Mutating a helical minibinder against a bacterial response regulator

A proline stood out in the binding site, its ring exposed near the start of a helix and just after a pair of glutamates. It belonged to the target, a bacterial two-component system response regulator. Every structure here, and every gain, loss or tie, was computed rather than measured.

Target sequence: MPQSANILVIEDEEPMRVLLAAELADEGYDVVTAASGEEGLALFDAKRPDLVILDIKMAGIGGMKTLELMRERTLDVPVLLFTAYPEYKQDFNAWASDDYVVKSSDMAPLKEKIRFHLSARRNR

Starting minibinder, 67 residues: DIIKDILKILKKYVKKFPDDEKLQEYFNAAELMYKASLKDSEISKLQLEVTEKLIDRTIKVIKKLLQ

This is the structural model for those sequences.
């Protein structure tokens, strides 16, 4: 039986973090959450996730620096940017994470992208 | 405000099960997101929709606990 994928969610707003964790657990994923870029990087190093969901707009070091530091560690873990602020989309295409999803109460687009990137990684 | 009234009603039920971690987590998250929705008009629609989803999860847990 294949082991469930381990997803790291980096989101500083607790209610969104709670909702994301619950929605992804319902899909069968093993979800770990971080409330900051700093905590997220520590868990990235400790847990070795199969995929990261990263909010761009966070306090502290912020989502962009968090992405940069994760890319310095490895390029093999897909990082999906997840933000309520669609104006960042153009800025991230040149430095792209593996994908970009605008936050919505409809989680289907996020879930579809997670399945796509996890499937592509396993076929490599 | 319908969402405020719903949260007030749910709080009474949530207090009956103080040791259920999911119930406390979902309800507390719903209250926090509702309060945030009152402060940021640019994304308040998303925040209210997230609040509604957390309310739905809270209600599902309450229904299970009352069975």
């Amino acid at each position: 039986m294949p082991q469930s994928a381990n997803i790291l969610v980096i989101e500083d707003e607790e209610p969104m973090r709670v909702l994301l964790a619950a929605e992804l657990a319902d899909e069968g994923y093993d979800v770990v959450t971080a409330a900051s870029g700093e905590e997220g990087l520590a868990l990235f190093d400790a847990k070795r996730p199969d995929l990261v969901i990263l909010d761009i707009k966070m306090a502290g070091i912020g989502g962009m620096k968090t992405l940069e530091l994760m890319r310095e560690r490895t390029l093999d873990v897909p990082v999906l940017l997840f933000t309520a602020y669609p104006e960042y989309k153009q800025d991230f295409n040149a430095w792209a994470s593996d994908d970009y999803v605008v936050k919505s109460s409809d989680m289907a687009p996020l879930k579809e992208k997670i399945r796509f990137h996890l499937s592509a990684r396993r076929n490599r | 405000d319908i969402i405020k009234d719903i949260l007030k009603i749910l709080k009474k039920y949530v207090k009956k099960f103080p040791d259920d971690e999911k119930l406390q987590e979902y309800f507390n998250a719903a209250e926090l997101m509702y309060k945030a929705s009152l402060k940021d008009s640019e994304i308040s629609k998303l925040q209210l929709e997230v609040t509604e989803k957390l309310i739905d999860r809270t209600i599902k847990v309450i229904k299970k606990l009352l069975q």

That proline, Pro15, formed a nonpolar patch with target Val18, Leu19 and Ala22. The binder covered it with Glu25, Tyr26, Ala29 and Met33 from helix 2, and Val50, Lys53 and Leu54 from helix 3. Binder Arg57 paired with target Glu23 and Asp26, while binder Ile43, Leu46 and Glu49 met the target loops bearing Tyr85 and Ser105. Each trial mutated the best binder so far, called the parent sequence.

In trial 1, upon mutation of tyrosine 26 to tryptophan, leucine 32 to isoleucine, methionine 33 to glutamine and glutamine 47 to phenylalanine, the complex was predicted to form less readily. Tyr26 had rested on target Val18 and Ala22, and Met33 on target Glu13 and Pro15; the other two only grazed the site. The variant could not be placed reliably. A bulkier ring or a polar amide may have suited the patch poorly.

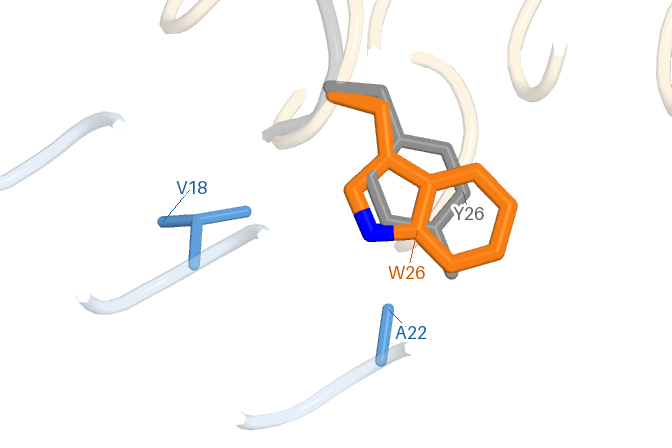
Tyrosine 26 to tryptophan, with the old side chain gray, the new one orange, and target Val18 and Ala22 blue. The close-ups each come from a single predicted structure, whose polar contacts are dashed; the discussion ignores those that don't recur across predictions.

The trial 2 variant, with leucine 46 to histidine, glutamate 49 to lysine, valine 50 to arginine and leucine 54 to isoleucine, was predicted to lose affinity. In helix 3, Leu46 had touched target Ala84, Lys103 and Ser104, Glu49 had hydrogen-bonded to target Ser105, and Val50 and Leu54 had covered target Leu19. No dependable pose emerged, though burying a charge against leucine was a plausible cost.

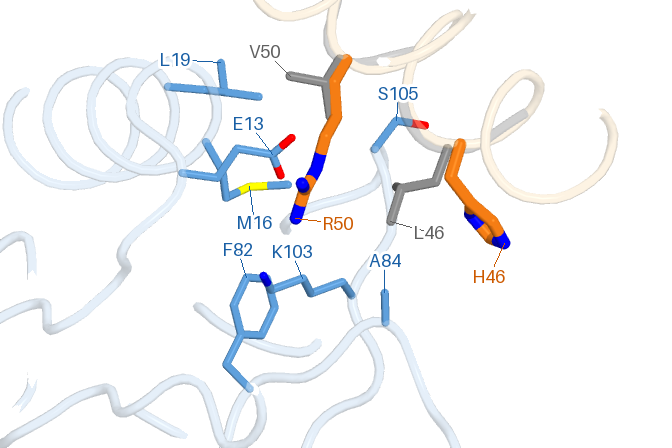
Leucine 46 to histidine and valine 50 to arginine, laid onto the earlier pose near target Met16, Leu19, Ala84 and Lys103.

Introduced into the parent sequence in trial 3, glutamate 25 to alanine and leucine 54 to alanine produced a loss in predicted binding. Glu25 had lain against target Val18, and Leu54 against target Pro15 and Leu19. The new arrangement was uncertain, but methyl groups probably left too much of this surface uncovered.

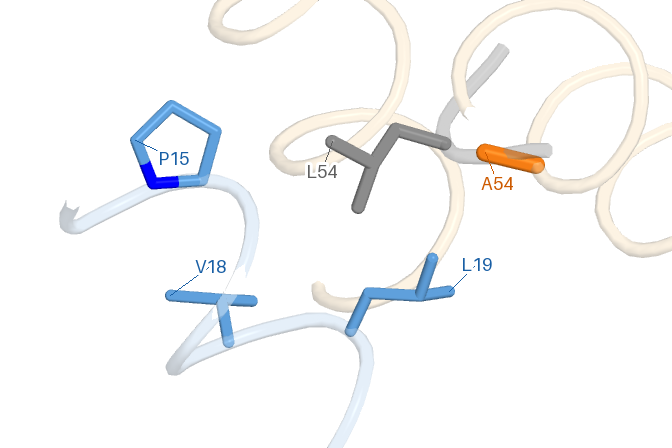
Leucine 54 to alanine, with target Pro15, Val18 and Leu19.

Carrying glutamate 25 to phenylalanine and methionine 33 to isoleucine, the trial 4 binder was expected to attach less firmly. The old side chains had reached target Val18, Glu13 and Pro15, and the new ones had no trustworthy placement. Shorter, branched isoleucine may have lacked methionine's reach, although the phenylalanine could also have been responsible.

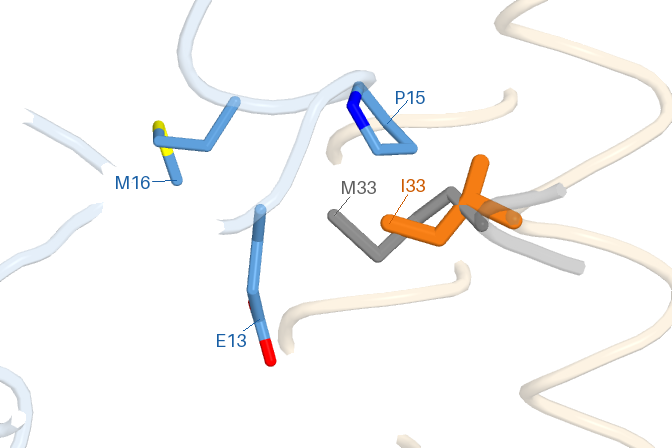
Methionine 33 to isoleucine, with target Glu13, Pro15 and Met16.

In trial 5, the computed consequence of isoleucine 43 to glutamate and glutamine 47 to isoleucine was weakened binding. Ile43, in the loop before helix 3, had leaned on target Tyr85, and Gln47 had brushed target Glu13. The model settled on no clear pose; a carboxylate may have been a poor partner for the aromatic ring. The starting design remained the parent sequence.

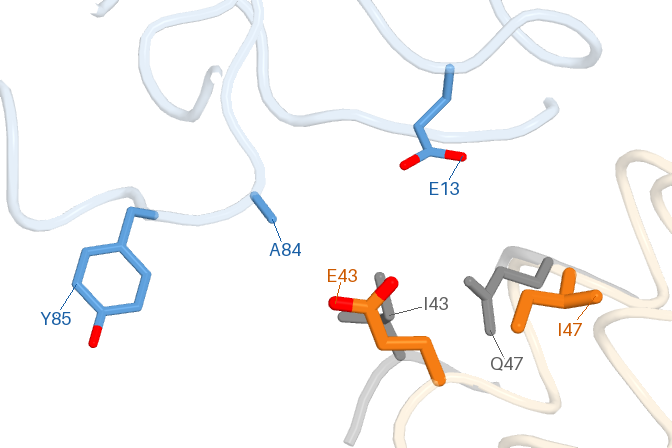
Isoleucine 43 to glutamate and glutamine 47 to isoleucine, with target Glu13, Ala84 and Tyr85.

In trial 6, upon mutation of isoleucine 43 to histidine and arginine 57 to tyrosine, the complex was predicted to form more readily. His43 kept the contact with target Tyr85. Tyr57 replaced the salt bridges to target Glu23 and Asp26 with hydrogen bonds, and packed against Leu19 and Glu23 as well as Ala22. Binder Lys53 gained a salt bridge to target Glu23, perhaps compensating for the arginine, while Met33 lost touch with target Glu13. Both mutations were carried forward, their separate effects unknown.

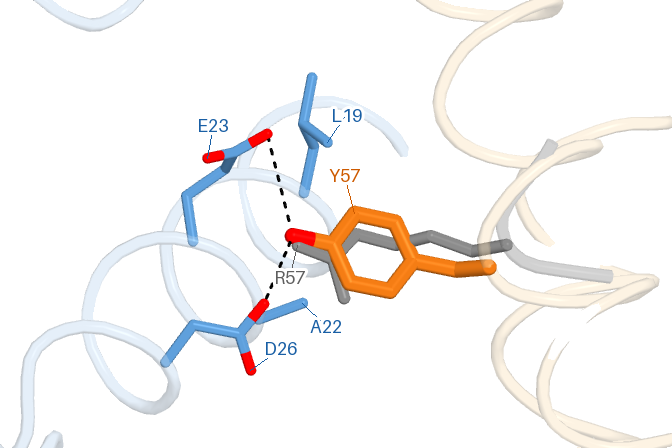
Arginine 57 to tyrosine, with target Leu19, Ala22, Glu23 and Asp26.

The trial 7 variant, with glutamate 25 to tyrosine and histidine 43 to phenylalanine, was predicted to keep about the affinity of the parent sequence. Tyr25 met target Val18 as glutamate had, and Phe43 reached target Ala84 in addition to Tyr85. The extra contact brought no evident benefit, and neither mutation was kept.

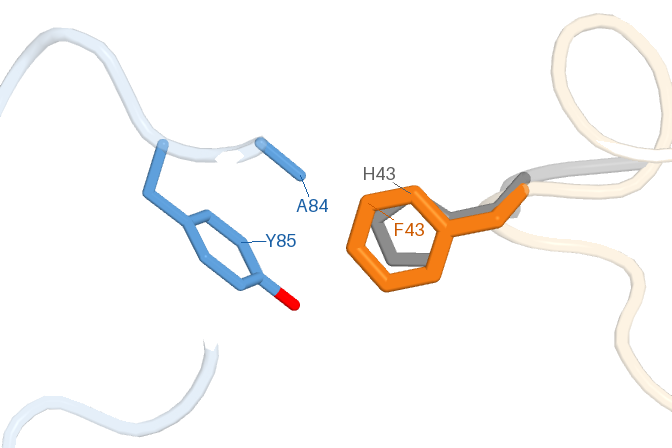
Histidine 43 to phenylalanine, with target Ala84 and Tyr85.

Introduced in trial 8, glutamate 25 to isoleucine and lysine 64 to arginine produced essentially no net change in predicted binding. Ile25 still lay on target Val18, position 64 stayed out of the interface, and binder Leu32 gained contact with target Pro15. A more hydrophobic partner for Val18 seemed to offer little, and the parent sequence stood.

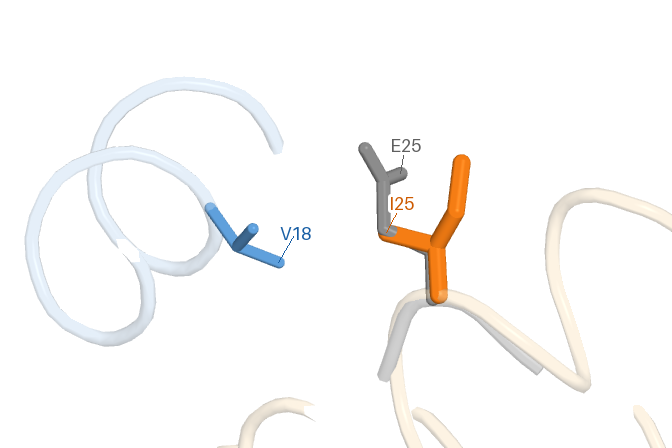
Glutamate 25 to isoleucine, with target Val18.

Carrying aspartate 19 to glycine and glutamine 47 to lysine, the trial 9 binder was expected to attach more firmly. The contacts did not explain this: binder loop position 19 had no lasting target contact before or after, and Lys47 gave up glutamine's faint touch on target Glu13. A more positive binder may have suited the acidic site. Both mutations entered the parent sequence.

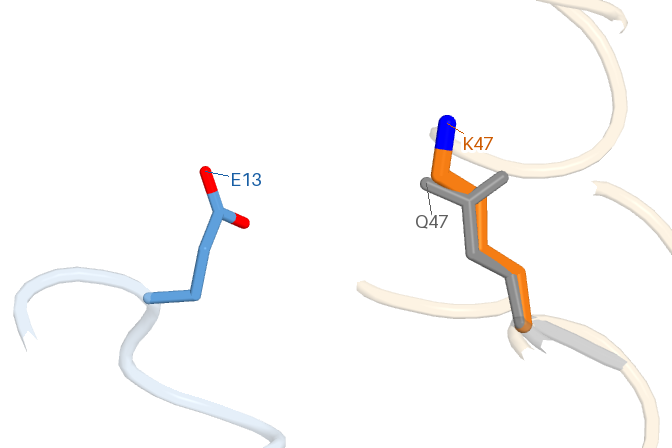
Glutamine 47 to lysine, with target Glu13.

In trial 10, the computed consequence of methionine 33 to tryptophan and valine 50 to leucine was weakened binding. Where Met33 had touched only target Pro15, tryptophan also reached Met16 and Leu19 and hydrogen-bonded to Glu13. Leu50 added target Ser105 to its Leu19 contact, while Tyr57 stopped packing against target Asp26. Despite their new contacts, the larger side chains may have crowded the center of the interface, and both were dropped.

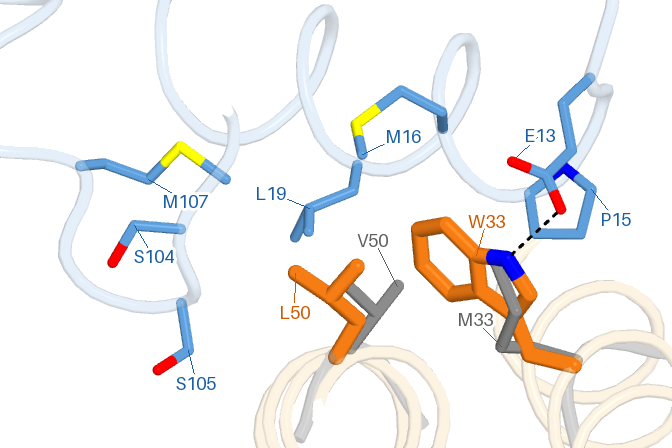
Methionine 33 to tryptophan and valine 50 to leucine, with target Glu13, Pro15, Met16, Leu19 and Ser105.

In trial 11, upon mutation of proline 18 to glycine and glutamate 52 to isoleucine, the complex was predicted to form more readily. Neither position, one in a loop and one in helix 3, engaged the target before or after. Binder Leu46 picked up packing against target Lys103, and Tyr57 lost packing against target Asp26. The cause was presumably indirect, perhaps a freer loop or less negative charge. Both mutations were kept.

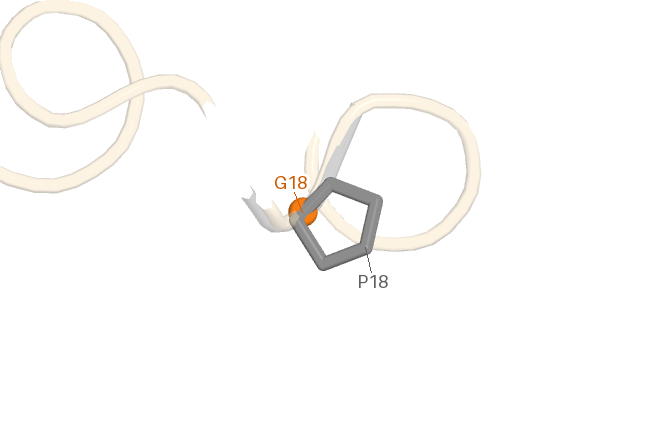
Proline 18 to glycine, with no target residue near enough to draw.

The trial 12 variant, with glutamate 25 to leucine and tyrosine 57 to phenylalanine, was predicted to lose affinity. Leu25 stayed on target Val18. Phe57 lay against target Leu19, Ala22, Glu23 and Asp26, but lacked the hydroxyl that had hydrogen-bonded to Asp26. Since position 25 had accepted tyrosine and isoleucine, the missing bond was the likelier cause, though it was not tested alone. The parent sequence was unchanged.

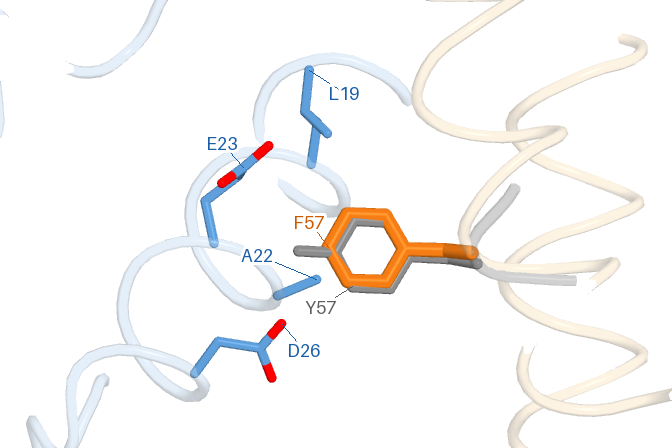
Tyrosine 57 to phenylalanine, with target Leu19, Ala22, Glu23 and Asp26.

Introduced in trial 13, alanine 29 to proline and glutamate 42 to lysine produced a large loss in predicted binding. Pro29 retained alanine's contacts with target Pro15 and Val18, but proline lacks a backbone amide hydrogen and may have distorted helix 2. Consistent with a shift, Glu25 left target Val18 and Val50 gained target Pro15. In the binder loop, Lys42 also forfeited glutamate's hydrogen bond to target Tyr85. Both mutations were discarded.

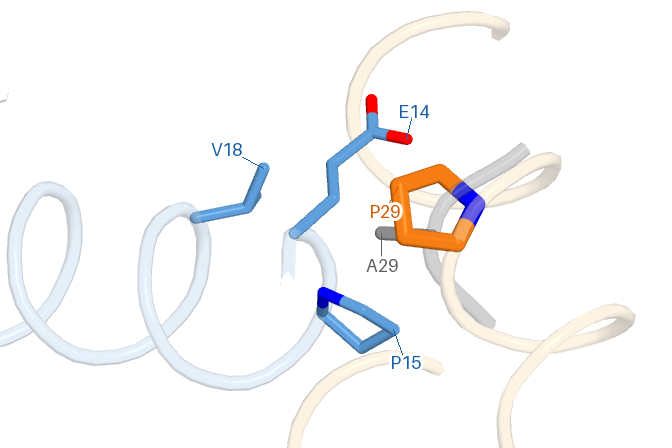
Alanine 29 to proline, with target Glu14, Pro15 and Val18.

Carrying alanine 36 to serine, serine 44 to leucine, tyrosine 57 to arginine and lysine 63 to glutamate, the trial 14 binder was expected to attach more firmly. Of these positions, only 57 held steady contacts. Arginine gave up the ring's packing on target Leu19 but restored the salt bridges to Glu23 and Asp26, and binder Leu46 gained target Met16. Charge pairing may have helped, which would suggest that the gain in trial 6 owed more to His43, but neither trial isolated a mutation. All four were carried forward.

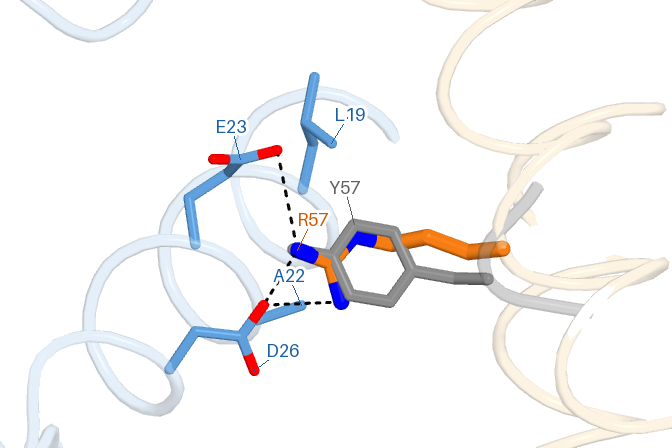
Tyrosine 57 to arginine, with target Leu19, Ala22, Glu23 and Asp26.

In trial 15, the computed consequence of aspartate 56 to glutamate and isoleucine 62 to valine was preserved binding. Both were conservative changes at helix 3 positions without persistent target contacts, which probably explained the tie. Neither was adopted.

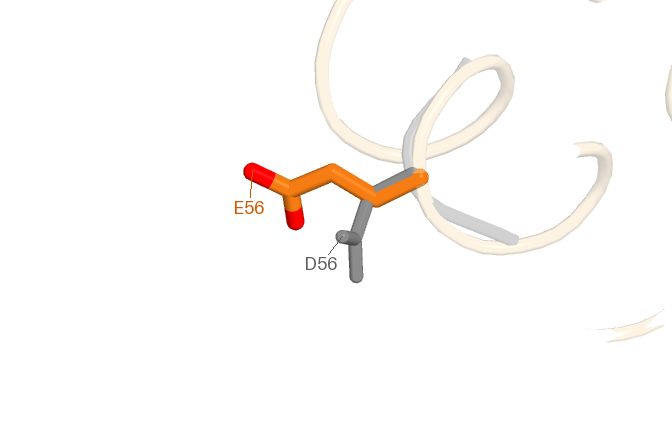
Aspartate 56 to glutamate, with no target residue near enough to draw.

In trial 16, upon mutation of leucine 32 to lysine and lysine 35 to glutamine, the complex was predicted to form about as readily. In helix 2, Leu32 had touched target Glu14 and Pro15; lysine made a salt bridge with Glu14 but let go of Pro15. Position 35 remained uninvolved. The new ion pair may simply have offset the lost packing, and the parent sequence was retained.

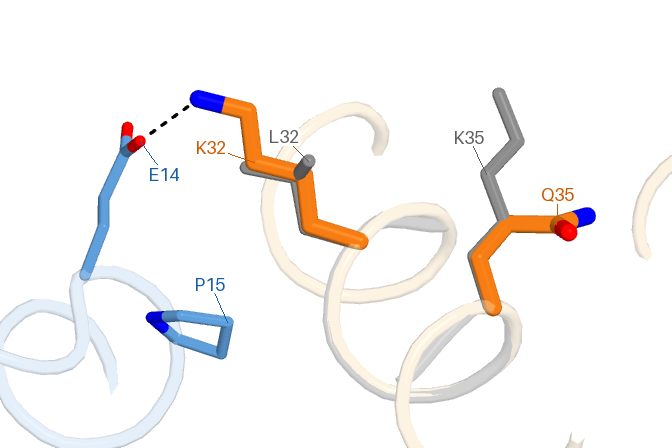
Leucine 32 to lysine and lysine 35 to glutamine, with target Glu14 and Pro15.

The best design overall came from trial 14: DIIKDILKILKKYVKKFGGDEKLQEYFNAAELMYKSSLKDSEHLKLKLEVTIKLIDRTIKVIEKLLQ

It ranked far above the start in the predictions, with a confidently modelled interface. Its new residues were Gly18, Gly19, Ser36, His43, Leu44, Lys47, Ile52 and Glu63. Only His43 steadily touched the target, so part of the improvement may have come through the binder's shape or charge.

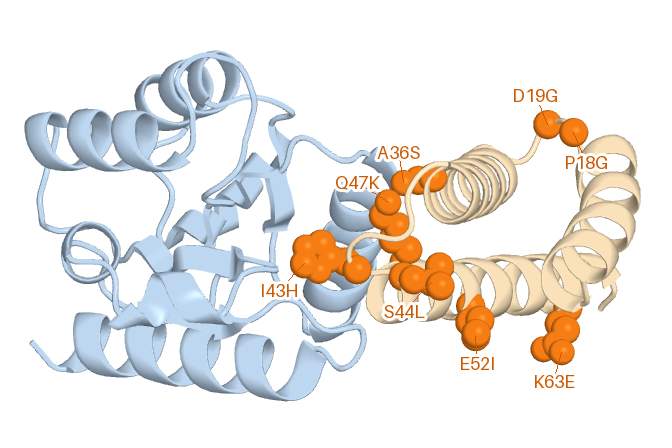
The final complex, with the target pale blue, the binder pale orange, and side chains that differ from the start as orange spheres.

The predictions favored a close-fitting, largely nonpolar face over target Pro15, Val18, Leu19 and Ala22: small Ala29 and Val50, aromatic Tyr26, flexible Met33 and aliphatic Leu54, with Leu46 reaching target Met16. Around it they favored polar partners. These were a hydrogen-bond donor at 57, arginine or tyrosine, for target Glu23 and Asp26; Glu42 and a ring at 43 for target Tyr85; and Glu49 and Lys53 beside target Ser105. Binder positions 25 and 32 allowed some variety. Although mutations were always tested in groups, the predictions argued against proline within helix 2, added charge or bulk at the center, trimming Leu54, an acid at 43, and removing the hydrogen bonds at the rim.